Fitting a minibinder to a DUF5519 protein

A phenylalanine stood on a loop of the target, a DUF5519 family protein from Actinomycetota. Nearby lay a sheet bearing histidines, a second loop with a proline, and several arginines. An 88-residue helical minibinder was modelled across this site. All structures and binding effects here were a prediction model's plausible estimates, and none was measured.

The target sequence was: MNDEPLAQIEREVLGWDGVFKKRDEDGPGGIGVTGYRYGDPETGGPQIGHVHDDGHADFRFPREVRDELIRSGRAIPHPAFPNSRTTASYRIRSAEDVPGALELFRMNYERRKERNGPTAKVG

The binder started as: QNFEVINSLSEKDRKEVLKIIQYLLDHHVVDPDESVETRLEMINSEEVYKFLSKQIRKRLPDLSDEEVEKIVKEVIYIMKEIVKELSQ

Co-folded model of the target and the binder:
Amino acid sequence: MNDEPLAQIEREVLGWDGVFKKRDEDGPGGIGVTGYRYGDPETGGPQIGHVHDDGHADFRFPREVRDELIRSGRAIPHPAFPNSRTTASYRIRSAEDVPGALELFRMNYERRKERNGPTAKVG
Amino acid sequence: QNFEVINSLSEKDRKEVLKIIQYLLDHHVVDPDESVETRLEMINSEEVYKFLSKQIRKRLPDLSDEEVEKIVKEVIYIMKEIVKELSQ
């Protein structure tokens, strides 16, 4: 697969305030994976999503959101964890898939920012 | 828990197991927005067991079937203890 769509996604997502990446060169199957997180790279933070080098992206969502995304065709069940109530996946094969992937990242970014950002309530 | 198979591994092989654990914890299992009960339920799932078995066989191909079964149970136990500790 051409890496240009993945590079575009990374460029956009890393441009959002408070987002940093965590790279693992040797993920499942020996395929690299990049996780995008919200918070402080020194102390960590929750993941907004991750992308494998073969174009498989994974996200965690609340069950109701996950179910609606799958029902509407905007995401698919995770191939390895299809019965998980909170995981959803998205396949990036070309530039045409980038807007849909960014939508999923944005949804989780806003959720994480609301719960963990400067205006988040303590506790 | 004595971790018989994990403790018998070379340092290189133990690092491979730690990569699998870290991947699952980082990307699929531990979510601070989920209840401890939900996180433990995921760890105990047949899907996680199958995933671990496949990854262990691939990265540690010299293990027997019995050793694979045992180390997968050891890894599941470790992940459950990590989730419990993080929730305190």

We begin with E47→D, in the binder's fourth helix. The glutamate rested against the target's F81, P82 and N83 and hydrogen-bonded to N83. The swap was predicted to enhance affinity greatly, and this variant became the current lead. Aspartate kept the same contacts, so they did not explain the gain, though a shorter side chain may have held them with less freedom to move.

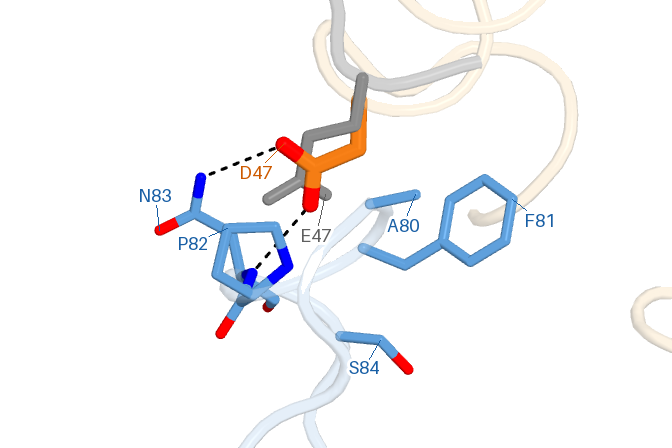
E47→D beside target F81, P82 and N83, with the old side chain gray, the new one orange and target residues blue. Dashes in these pictures mark polar contacts in a single prediction; the text follows the consensus of the predictions, so the two can differ.

Y23→F changed a tyrosine in the second helix that lay against target P28 and H52 and hydrogen-bonded to H52. Per the model, it probably impaired recognition. Phenylalanine kept the packing and added target V33, but lacked the hydroxyl, whose hydrogen bond was presumably worth more.

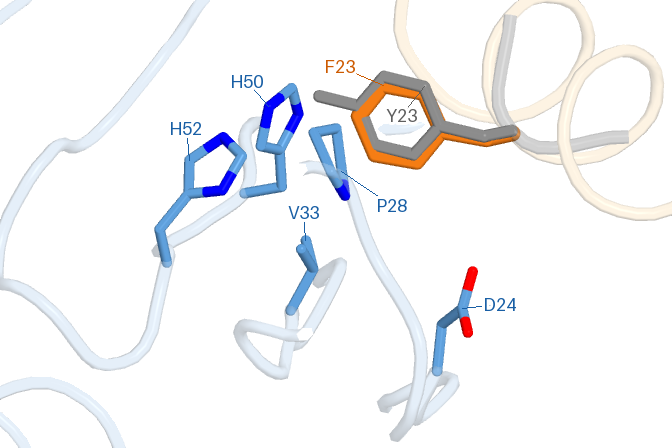
Y23→F with target P28, V33 and H52.

Next came E34→Q/F51→L. The binder's loop residue E34 formed a salt bridge with target R60, while F51, in the fourth helix, touched target P28 and F81. The predicted hold was far looser, and the model could not place the binder reliably. Losing an aromatic ring between the two target loops was a plausible cause, although the swaps were not separated.

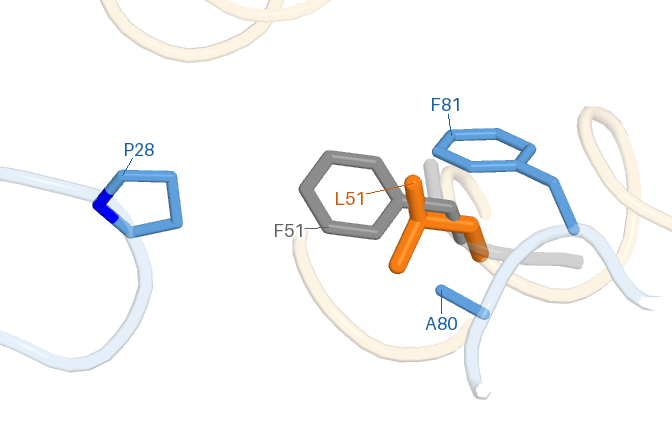
F51→L with target P28, A80 and F81.

F51→Y added just a hydroxyl to that ring between target P28 and F81. Binding held about steady in the model, and the current lead stayed. Tyrosine lost P28 but kept F81, suggesting that an aromatic ring against F81 was enough.

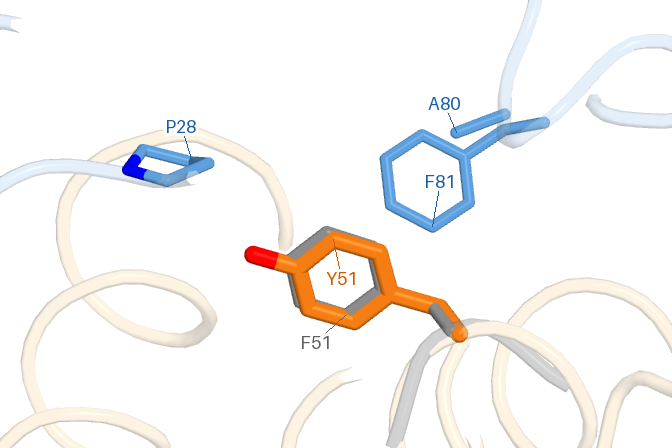
F51→Y near target P28, A80 and F81.

H27→N/F51→A removed the ring and also replaced a second-helix histidine that touched target V33 and H50 and hydrogen-bonded to Q47. The pair likely made a much looser binder. Asparagine bonded to both Q47 and H50, but alanine no longer reached P28, and the binder's L24 lost target F81. The thinner packing was the likelier culprit.

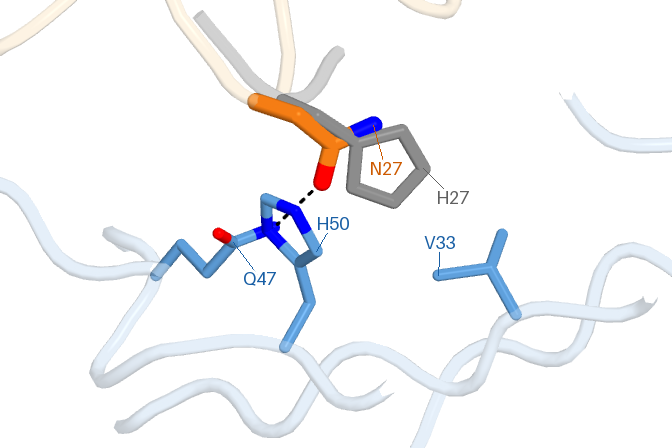
H27→N with target V33, Q47 and H50.

K19→Y/E34→T replaced two charged residues: K19, in the second helix, paired with target D26, and E34 with target R60. The model flagged a possible loss of affinity. Tyrosine packed and hydrogen-bonded at target D24 and D26, and threonine touched T86, but these contacts apparently did not repay two salt bridges.

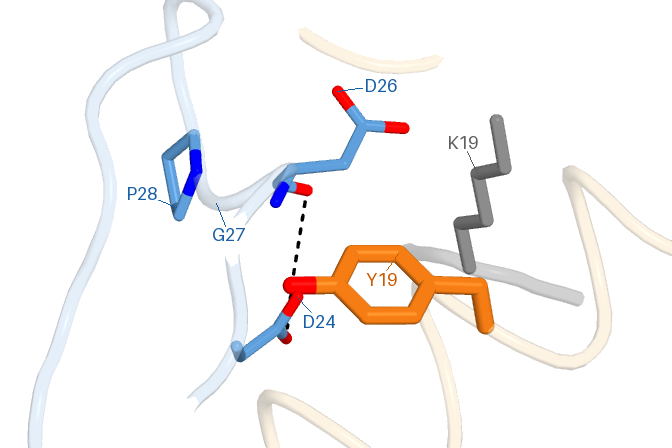
K19→Y with target D24, D26 and P28.

L24→F/F51→E altered two binder residues that leaned on target F81, with F51 also touching P28. Together they were predicted to reduce affinity sharply. No dependable binding arrangement emerged. A carboxylate would be poorly solvated between those rings, and the larger residue at 24 may have added crowding.

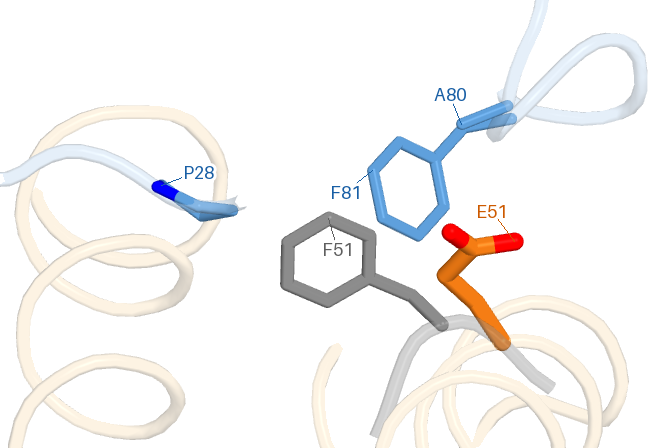
F51→E with target P28, A80 and F81.

H27→Y/D47→K changed the histidine beside target V33, Q47 and H50, along with the aspartate bonded to N83. Per the model, recognition was probably badly impaired, and the binder's position was uncertain. Lysine could not accept hydrogen bonds as aspartate did, and tyrosine may have been too large; either could have been responsible.

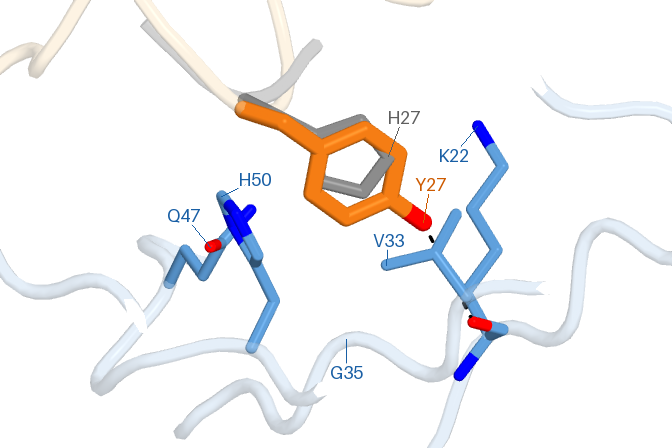
H27→Y with target V33, Q47 and H50.

The next change was Q55→K, at a fourth-helix glutamine resting on target P28. The computed hold was much looser. Lysine still touched P28, so the contacts offered little explanation. A positive charge one turn from the binder's own R59 may have been unwelcome.

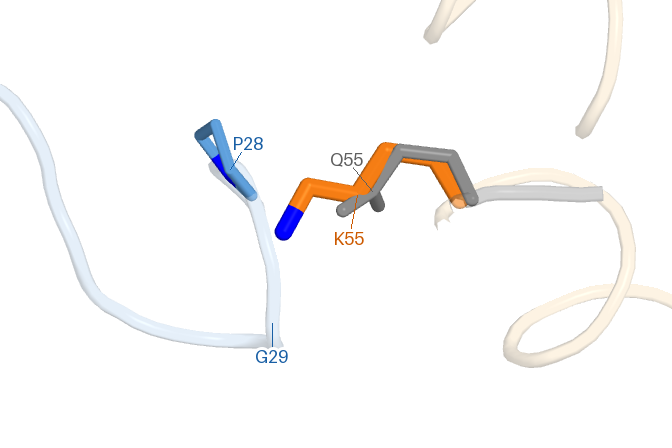
Q55→K beside target P28 and G29.

Y23→I/D47→S replaced the binder's hydrogen-bonding partners for target H52 and N83. Predicted binding dropped steeply, with no trustworthy placement. Isoleucine offered neither ring nor hydroxyl, and serine may have been too short, so both contacts could have weakened at once.

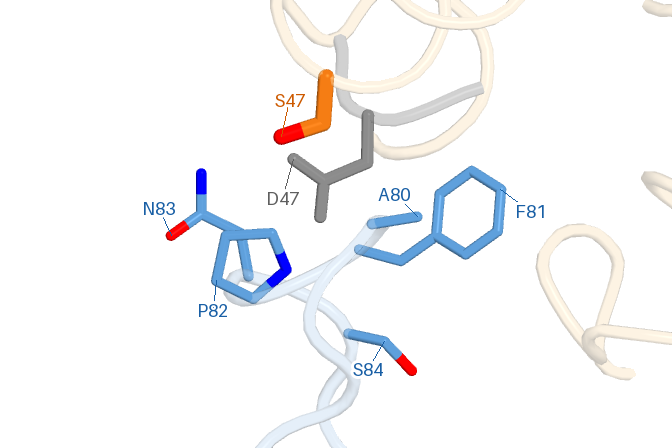
D47→S with target F81, P82 and N83.

D47→E/R59→K restored the original glutamate beside target N83 and replaced a fourth-helix arginine that paired with target D26 and bonded to the backbone of G27. This likely made a far looser binder than the current lead. Glutamate lost P82 and one hydrogen bond to N83, while lysine only grazed target G30. Glutamate had already fared worse than aspartate, and losing arginine's reach probably added to the cost.

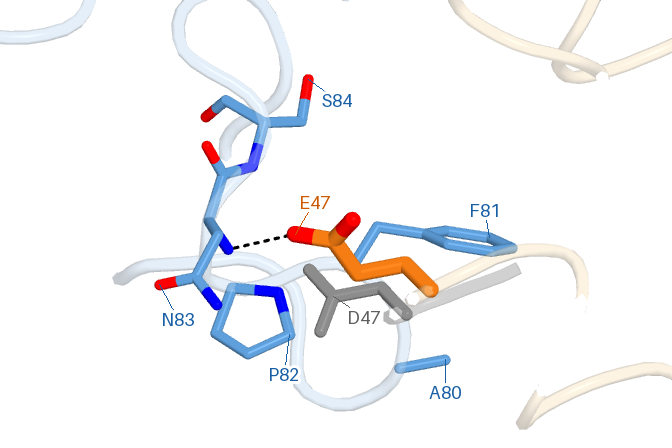
D47→E with target F81, P82 and N83.

H27→I/F51→I put branched aliphatic side chains in place of the histidine by target Q47 and H50 and the phenylalanine by P28 and F81. The prediction flagged a large possible affinity loss and gave no convincing complex. Plausibly, isoleucine could replace neither the hydrogen bond at one position nor the broad ring at the other.

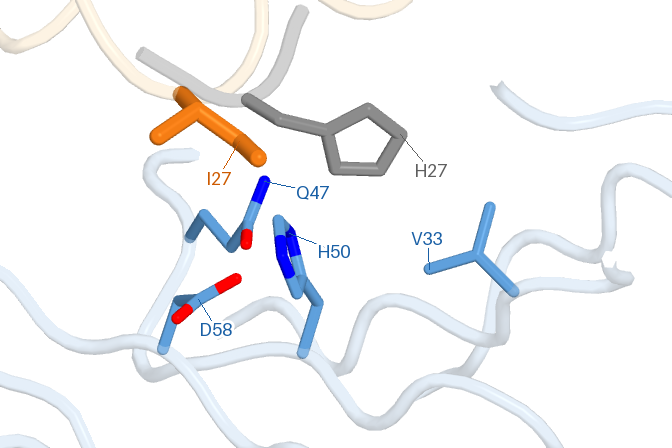
H27→I with target V33, Q47 and H50.

V29→L/K84→I involved residues in the binder's second and fifth helices, neither in steady contact with the target. The pair enhanced predicted affinity and was carried forward. The new residues also stayed clear of the target, but binder D33 gained a salt bridge with target R111. Better packing within the binder may have positioned its loop, though that was only an inference.

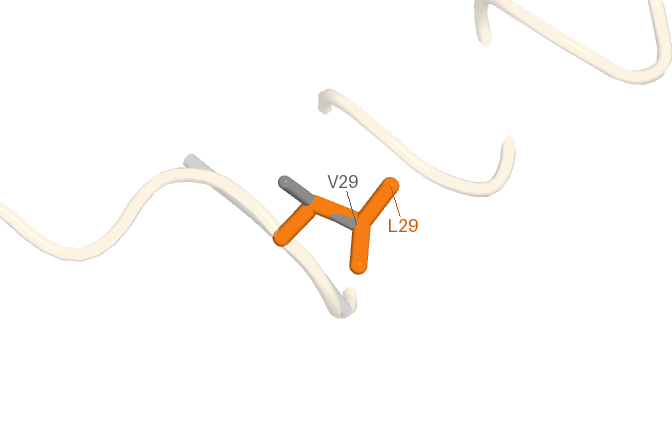
V29→L, with no target residue close enough to be drawn.

H27→V/M42→Q changed the histidine bonded to target Q47 and a third-helix methionine lying on target F81. Per the model, this probably impaired recognition. Valine touched H50 but lost the bond to Q47, and glutamine left F81 to bond with T86. Each swap arguably put the wrong kind of chemistry in its place.

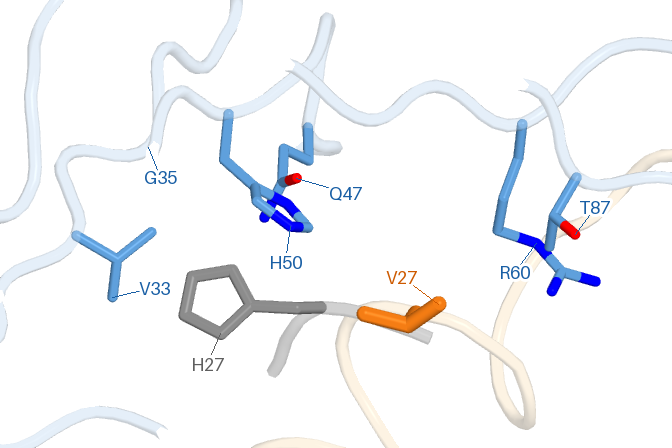
H27→V with target V33, Q47 and H50.

D31→R reversed the charge of a binder loop residue paired with target R112. The modelled hold became far looser. The new arginine lay against target R60, positive beside positive, and binder D33 lost its packing on R115. Repulsion in place of a salt bridge was the natural reading.

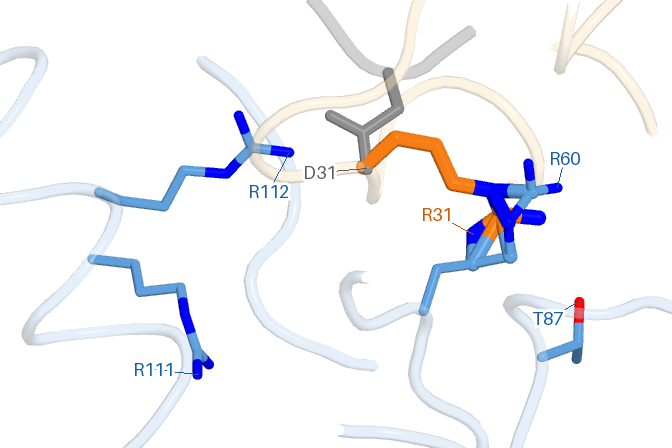
D31→R among target R60, R111 and R112.

D47→N/Q55→K neutralized the aspartate at target N83 and again replaced the glutamine on target P28. Binding fell heavily in the model, which found no reliable fit. Since Q55→K alone had been very costly, this said little about asparagine at 47.

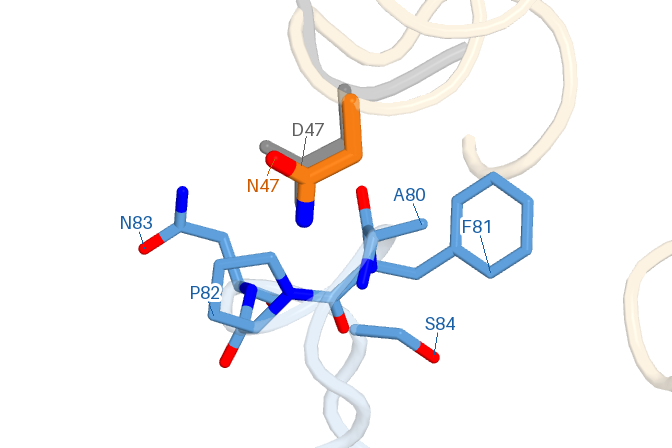
D47→N, laid onto the earlier design's pose, with target F81, P82 and N83.

H27→N/H28→Y changed neighbouring histidines in the second helix. H27 touched target V33, Q47 and H50, while H28 touched F81 and bonded through its backbone to R60. The pair likely made a tighter binder, and it became the current lead. Asparagine bonded to Q47 and H50. Tyrosine kept the old contacts, packed against target H50, H78 and T87, and hydrogen-bonded to both histidines. It seemed to fill the space more fully, although neither swap was tested alone. The result also pointed toward F51→A as the trouble in the earlier pairing with H27→N.

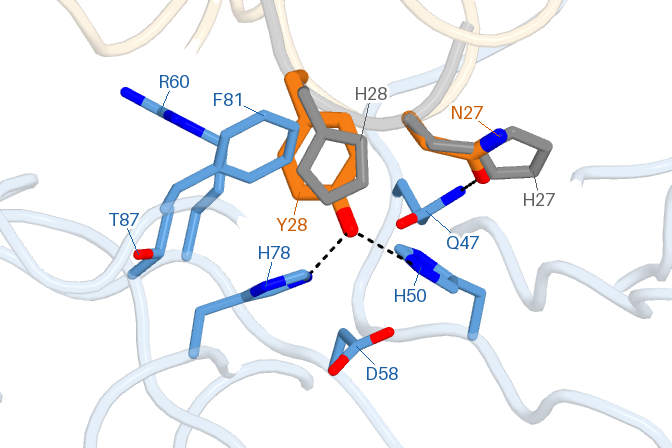
H27→N/H28→Y with target Q47, H50, R60, H78 and F81.

E34→Q/M42→F changed the glutamate paired with target R60 and the methionine on target F81. The model flagged a possible affinity gain, and both swaps were kept. Glutamine retained R60 through a hydrogen bond, while phenylalanine packed on F81 and S84. Another ring against F81 may have helped, though the credit could not be divided. E34→Q was evidently tolerable here, making F51→L the stronger suspect in their earlier pairing.

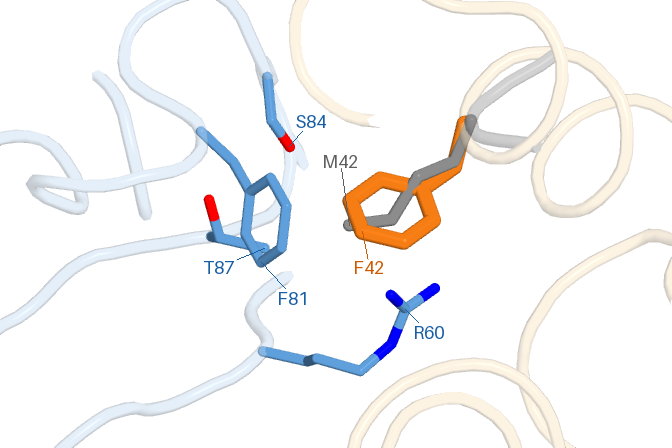
M42→F with target R60, F81 and S84.

That variant was the best overall, carrying H27→N/H28→Y/V29→L/E34→Q/M42→F/E47→D/K84→I. It was predicted to bind far better than the starting design, with a confidently modelled interface.

Its sequence was: QNFEVINSLSEKDRKEVLKIIQYLLDNYLVDPDQSVETRLEFINSEDVYKFLSKQIRKRLPDLSDEEVEKIVKEVIYIMKEIVIELSQ

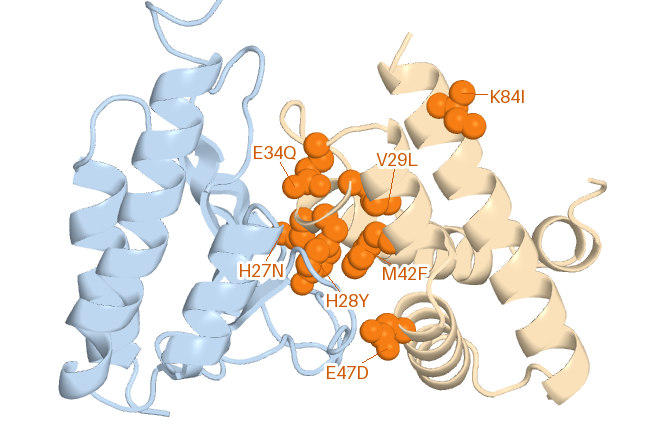
The final complex, with the target pale blue, the binder pale orange and side chains that differ from the start as orange spheres.

So what did this target want? The predictions favored surrounding its F81 with binder Y28, F42, V48 and an aromatic residue at 51, either phenylalanine or tyrosine. They favored aspartate over glutamate at binder position 47, facing target N83. Over the target's sheet, they preferred tyrosine at 23 beside H52, and a compact polar residue at 27 for Q47 and H50, with Y28 bonding to H50 and H78.

Around that centre, the predictions favored matching charges: binder D31 and D33 toward the target's arginines, glutamine or glutamate at 34 for R60, and binder K19 and R59 toward target D26. The clearest things to avoid were arginine at 31, lysine at 55 and removal of the hydroxyl at 23, each predicted to weaken binding on its own. Nonaromatic residues at 51 and hydrophobic ones at 27 also fared poorly in the model, though always alongside another swap.